Target, a zinc finger CGNR domain-containing protein from Actinomycetes: MSTTAMTAAVPADEQLLLNLLNTTPVIDGRELDELGDLASARRWLAANGLEKSESEWRGLLELRPILQAIVRGEQSPRALAPFLEGVGYSPRATPEGLDWALHAPEGRITAAKAVLAWDALRISSPGRLRACANTECQLFLIDRSKPNSAKWCSMAVCGNRMKARRHYHRAGETAEA

Starting design, a 76-residue minibinder: SDEAIREALRSFFNRAMAGEEVSLEDFLRAFPDYPEEVVERTFEIYLQAFAHRAQSANPAMQEPLVEIIAEYVRSQ

A model of the two together, with the target as the first chain:
Amino acid sequence: MSTTAMTAAVPADEQLLLNLLNTTPVIDGRELDELGDLASARRWLAANGLEKSESEWRGLLELRPILQAIVRGEQSPRALAPFLEGVGYSPRATPEGLDWALHAPEGRITAAKAVLAWDALRISSPGRLRACANTECQLFLIDRSKPNSAKWCSMAVCGNRMKARRHYHRAGETAEA
Amino acid sequence: SDEAIREALRSFFNRAMAGEEVSLEDFLRAFPDYPEEVVERTFEIYLQAFAHRAQSANPAMQEPLVEIIAEYVRSQ
């Protein structure tokens, strides 16, 4: 395994990053938080194949708002520095070559994976991770389309929802006139 | 009834998660005793909730989302 392969985002780590960014949706004006308490956070961690520790949960609570702000262009990536302290890779020889193990302080493994995935994605797919254009949604998306112009977290849901709202608004205005 | 509302919503989530298209017409048929404007709003809230449900790896999020929608319907 090459150093380049270890720094590139893998599909699972990119999905982990996106899942983390999307833990604070707003539904009908009500804010939810999948990480809002330890029990909910443990279910979320398990669903993502991650260690269900309280320290991992607290690490994610610290990281999440910073990453969300960075993706929105509201925060400098320098704010990620505390989550990189003590983070590194240790090489191991195997029959097939070198294997690189990620290590981090207690409570920092999942946060480190998310930060590294963000950076790898920024390099490999610049500009494709962004906030949904529907501000009431507050979800994030990774645009894999060739035009790289997707505005919505899901065309089937948020894209059509915005189109439907515009159509109903016009119809209502016509009927009232 | 409240349980009938919740069962209908669970059905919509389950069908949509399985890849079926769920439409406003489906909601109008499921909630015939409510004004059309209320059902349209219910469908909009459902779309917000489904966007999150569809992206979440955590199936336990479905019931809290059902509750939010059901609370809206009950308040009407």

The site combines a target loop carrying P25, I27, D28, R30, L32 and E34 with helical residues such as N19, N22, R43, V157 and R161. The binder meets it mainly through helices 3 and 4 and the loop between them. All structures and binding outcomes here are computed, not measured. Each variant mutates the baseline, meaning the best binder so far.

## A16G, Y46F, A57P

Binder A16 and Y46, in helices 1 and 3, make no stable target contact, while loop residue A57 grazes target N19, A47 and N48. Relative to the baseline, these mutations make a better predicted binder, and all three carry forward.

G16 and F46 stay off the interface, and P57 rests against target N19 and A47. Proline may stiffen the loop in a useful shape, though its share of the gain is not isolated.

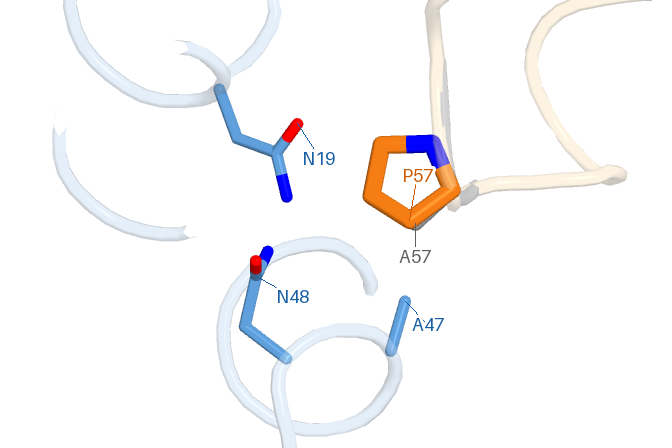
A57P near target N19, A47 and N48, with the old side chain in gray, the new one in orange and target residues in blue. These views use one predicted model apiece and draw its polar contacts as dashes; the text follows the consensus of the predictions, so the two can differ.

## S56T, A60L, M61Y

Binder loop residue S56 hydrogen-bonds to target E34. In helix 4, A60 brushes target R43 and M61 lies against target E34. Variant versus baseline in predicted binding: a large advantage to the baseline.

The binder shifts, and T56 lacks the bond to E34. L60 meets target A47, and Y61 hydrogen-bonds to target N19, W44 and N48, but binder Q48 loses its packing against target I27 and R161. The added bulk may push the binder out of a better fit.

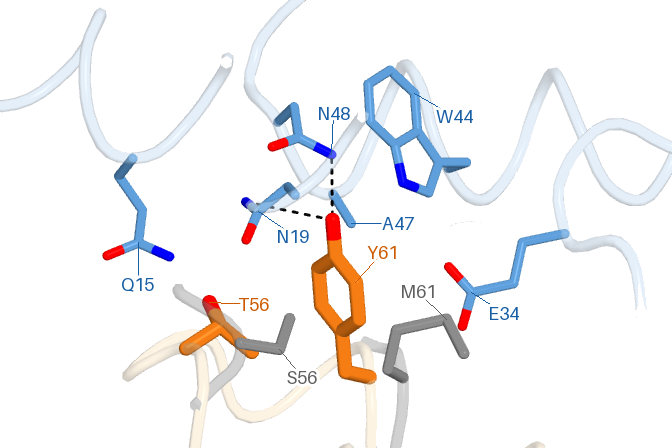
M61Y and S56T, with the old binder laid onto the new pose, near target Q15, N19, E34, W44, A47 and N48.

## R41L

Binder R41, in helix 3, forms a salt bridge with target D28. R41L is worth a look because it impairs predicted binding.

L41 holds no target contact. Leucine cannot pair with a carboxylate, so the missing salt bridge is the likely cost.

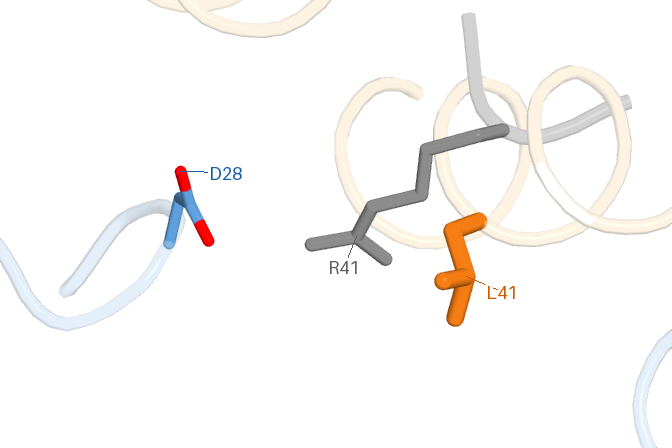
R41L beside target D28.

## N14D

Binder N14 sits in helix 1, away from the target. Relative to the baseline, N14D makes an about equivalent binder in the prediction, and the baseline stays.

D14 is also out of contact, which probably explains why the added charge matters little. Binder A49 loses its contact with target I27 at no evident cost.

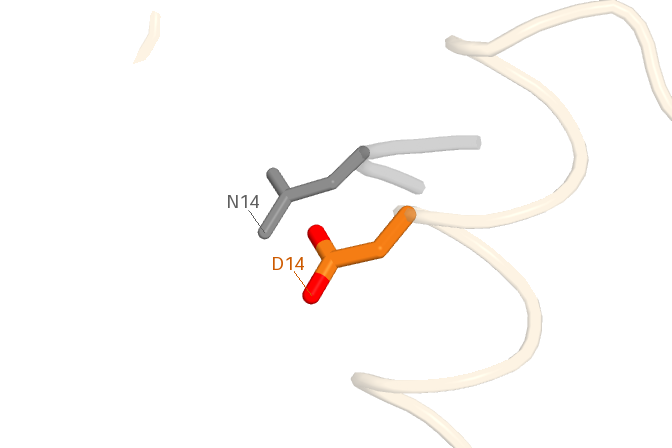
N14D, with no target residue close enough to draw.

## L47A, N58G, I68M, E71N

Binder L47, in helix 3, leans on target R161, and loop residue N58 hydrogen-bonds to target E34. In helix 4, I68 nestles among target I27, R30 and L32, and E71 forms a salt bridge with R30. In predicted binding, the comparison goes to the baseline by a wide margin.

A47, G58 and N71 lose their target contacts, and M68 keeps only I27. Packing, a hydrogen bond and a charge pair vanish together, so no single loss can be blamed.

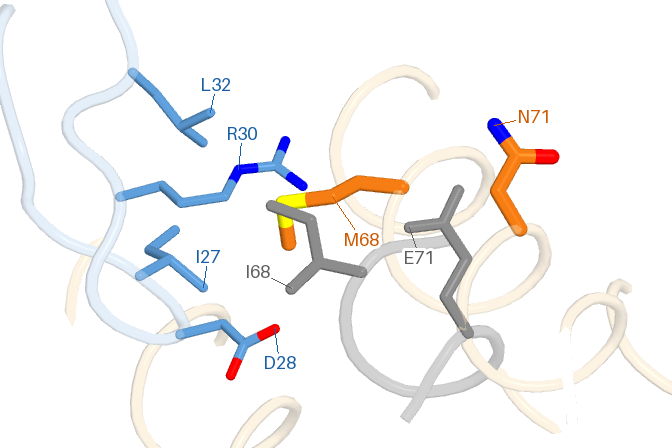
I68M and E71N near target I27, D28, R30 and L32.

## N14D, E37P, A54I, Q62D

None of these binder residues holds a target contact: N14 is in helix 1, E37 and A54 in helix 3, and Q62 in helix 4. The set is of interest because it improves predicted binding, and it becomes the baseline.

Only I54 reaches the target, at S154. Binder H52 gains target L139, and binder S56 trades target E34 for N19. The extra packing may help, but the mutations share the credit, with N14D already shown to do little alone.

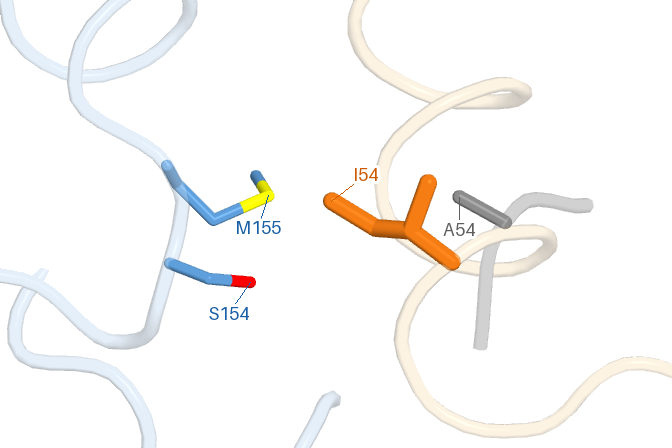
A54I beside target S154 and M155.

## S56L

Binder loop residue S56 now fits against target N19 and N22, hydrogen-bonding to both. Relative to the baseline, S56L makes a much poorer predicted binder.

L56 still touches N19 but forms neither bond, and binder H52 loses target L139. This spot appears to suit a small hydroxyl side chain that can partner the two amides. The earlier variant containing the branched T56 is consistent with tight space here.

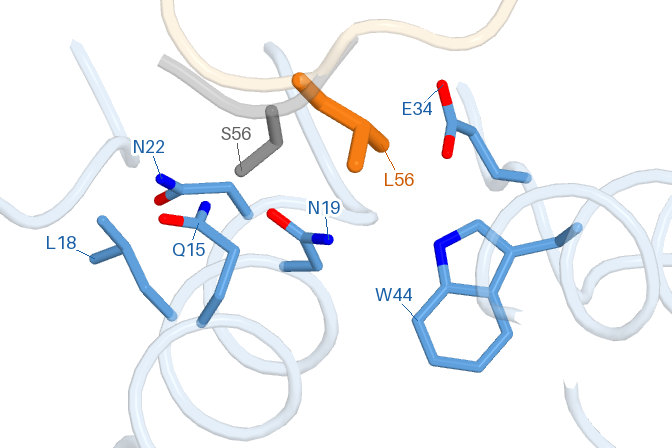
S56L among target Q15, L18, N19, N22, E34 and W44.

## I54R

Binder I54, late in helix 3, lies against target S154. I54R versus the baseline in computed binding: advantage to the baseline.

R54 finds no lasting partner. The binder shifts, and its S56 leaves target N19 and N22 for E34. A compact nonpolar side chain probably seats this end of the helix better than a long, charged one.

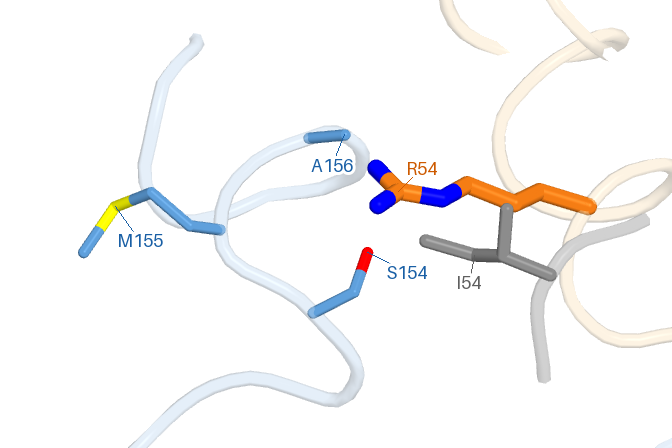
I54R near target S154, M155 and A156.

## P64V

Binder P64 lies in helix 4 without a stable target contact. P64V deserves attention because it improves predicted binding, and it carries forward.

The contacts do not explain the gain. V64 adds none, binder E44 and L47 lose target R161, and binder L65 loses target I27. Replacing proline restores a backbone NH, which might steady the helix.

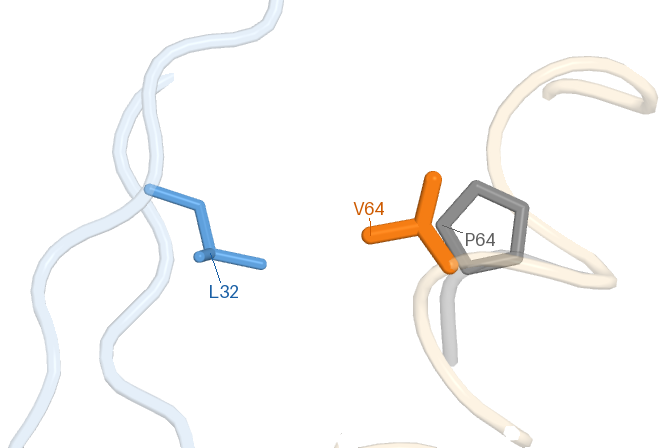
P64V near target L32.

## I45M, V64S, Y72R

Binder I45, in helix 3, rests on target D28. In helix 4, V64 has no target contact and Y72 only skims D28. Relative to the baseline, the variant is predicted to be a much poorer binder.

M45 touches target I27 and D28, while S64 remains out of contact. R72 hydrogen-bonds to the I27 backbone and lies against target D28 and R30, bringing two positive charges close. Binder A49 and I68 both lose I27. Repulsion and disturbed packing could each outweigh the new contacts.

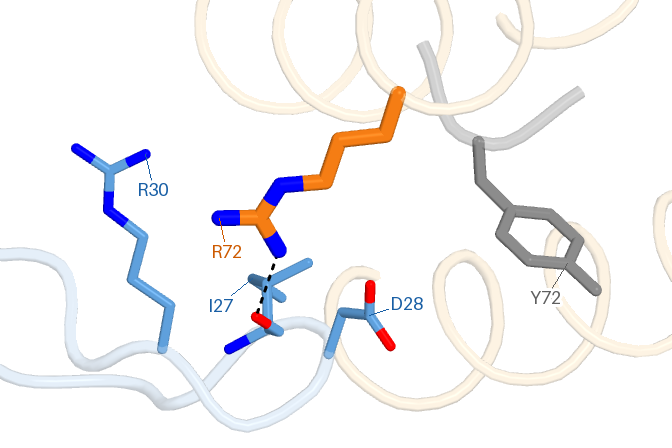
Y72R near target I27, D28 and R30.

## L47F

Binder L47, in helix 3, now sits against target V157. L47F versus the baseline in predicted binding: roughly a tie, so leucine stays.

F47 keeps V157 and adds target R161. There seems to be room for either hydrophobic side chain, with little reward for the larger one.

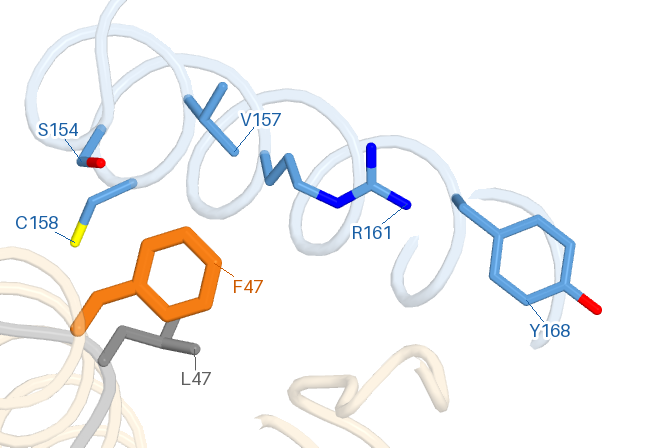
L47F near target S154, V157, C158, R161 and Y168.

## E21Q, R41A, F43S, M61F

Binder E21, in a loop, and F43, in helix 3, are off the interface. Binder R41 pairs with target D28, and M61 contacts target E34. This set merits a look because it sharply impairs predicted binding.

Q21, A41 and S43 make no target contact, while F61 touches target L32 as well as E34. Binder S56 loses its bond to target N22. Removing the D28 salt bridge probably hurts, as with R41L, and F43S may also weaken the binder's own core.

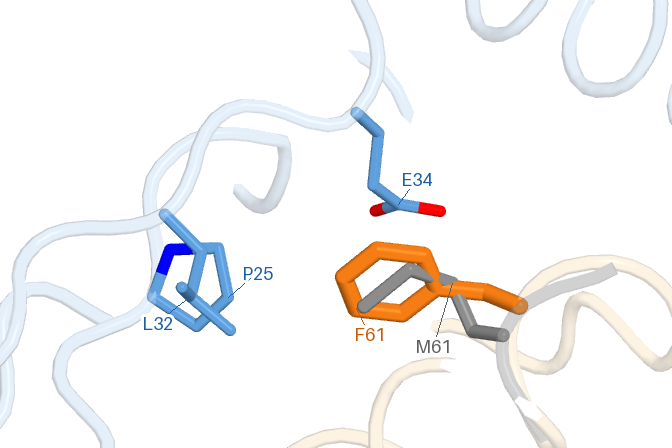
M61F near target P25, L32 and E34.

## E40Y, F50E, P59F, I68L

Binder E40 and F50, in helix 3, have no stable target contact in this baseline. In helix 4, P59 grazes target A47 and I68 contacts target I27, R30 and L32. Relative to the baseline, these mutations make a far poorer binder in the model.

Y40 and E50 gain no partner, F59 meets target E34, and L68 loses R30. The binder shifts, breaking the bonds from its Q55 and S56 to target Q15 and N19. Altered binder structure could be responsible, but the cause is not isolated.

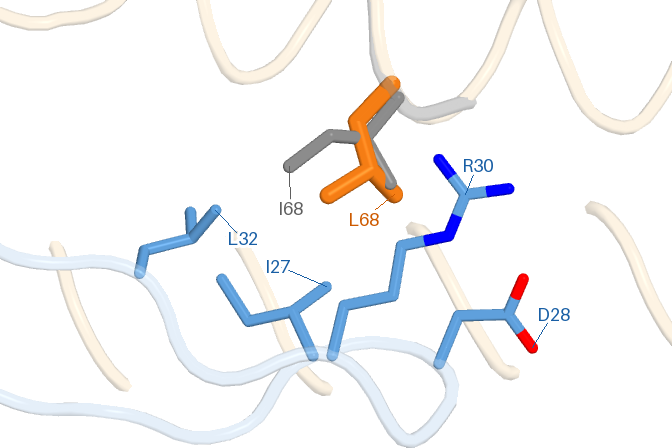
I68L, with the old binder laid onto the new pose, near target I27, D28, R30 and L32.

## N58T

Binder N58, in the loop before helix 4, hydrogen-bonds to target E34. N58T versus the baseline in expected binding: the baseline leads by far.

T58 only brushes target E34, R43, W44 and A47. The binder moves, and its S56 switches from target N19 to E34. Asparagine's amide likely has the reach to hold E34 and position the loop, which threonine and the earlier glycine lack.

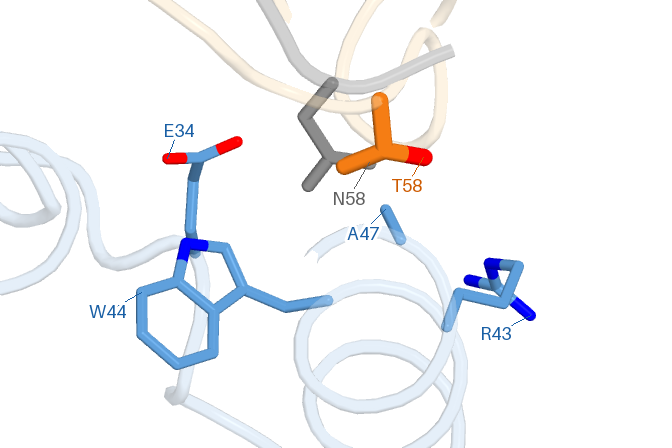
N58T near target E34, R43, W44 and A47.

## L24I, R41H, A49L, E71Q

Binder L24, in helix 2, is now clear of the target. In helix 3, R41 pairs with target D28 and A49 touches target I27, while E71 in helix 4 pairs with target R30. The combination is instructive because it greatly impairs predicted binding.

I24 skims target H169, H41 keeps only a hydrogen bond to D28, and Q71 loses R30. L49 still touches I27, but binder I68 no longer does. Losing both salt bridges probably matters, and the larger L49 may crowd I27.

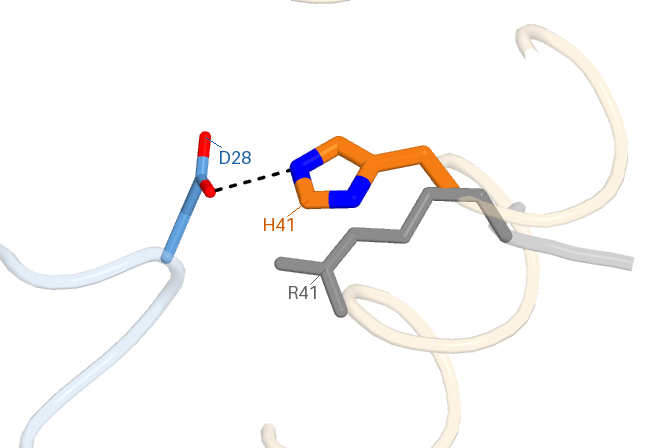
R41H beside target D28.

## What the target wants

The best design is the P64V variant, which also carries N14D, A16G, E37P, Y46F, A54I, A57P and Q62D. It is predicted to bind far better than the start, with a confidently modelled interface.

Final sequence: SDEAIREALRSFFDRGMAGEEVSLEDFLRAFPDYPEPVVERTFEIFLQAFAHRIQSPNPAMDEVLVEIIAEYVRSQ

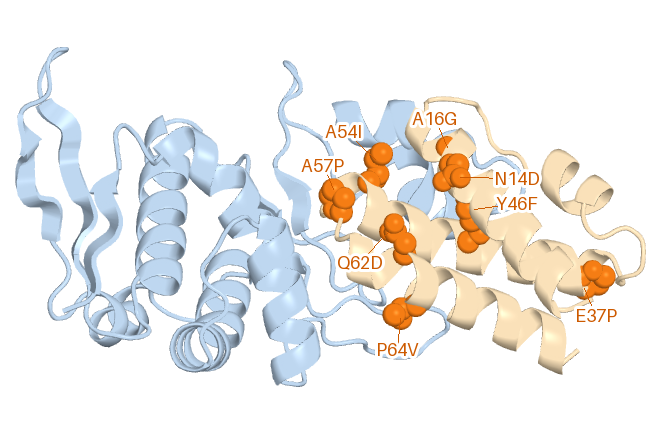
The final complex, with the target in pale blue, the binder in pale orange and side chains that differ from the start as orange spheres.

The predictions favor precise polar partners: binder R41 for target D28, a small S56 for target N19 and N22, and N58 for target E34. Single mutations support each of these. Binder E71 pairs with target R30, though it is only tested in combinations. Binder E44, Q48, H52 and Q55, never mutated, add polar contacts with target R165, D28, E34 and C153, respectively.

Around these, the predictions favor moderate nonpolar side chains: binder A49 and I68 against target I27, leucine or phenylalanine at binder 47 against target V157, isoleucine over arginine at binder 54, and valine over proline at binder 64. They disfavor removing the charge pairs or disturbing the binder loop at 56 and 58. More tentatively, they argue against bulk at binder 59 to 61 and a positive charge beside target R30.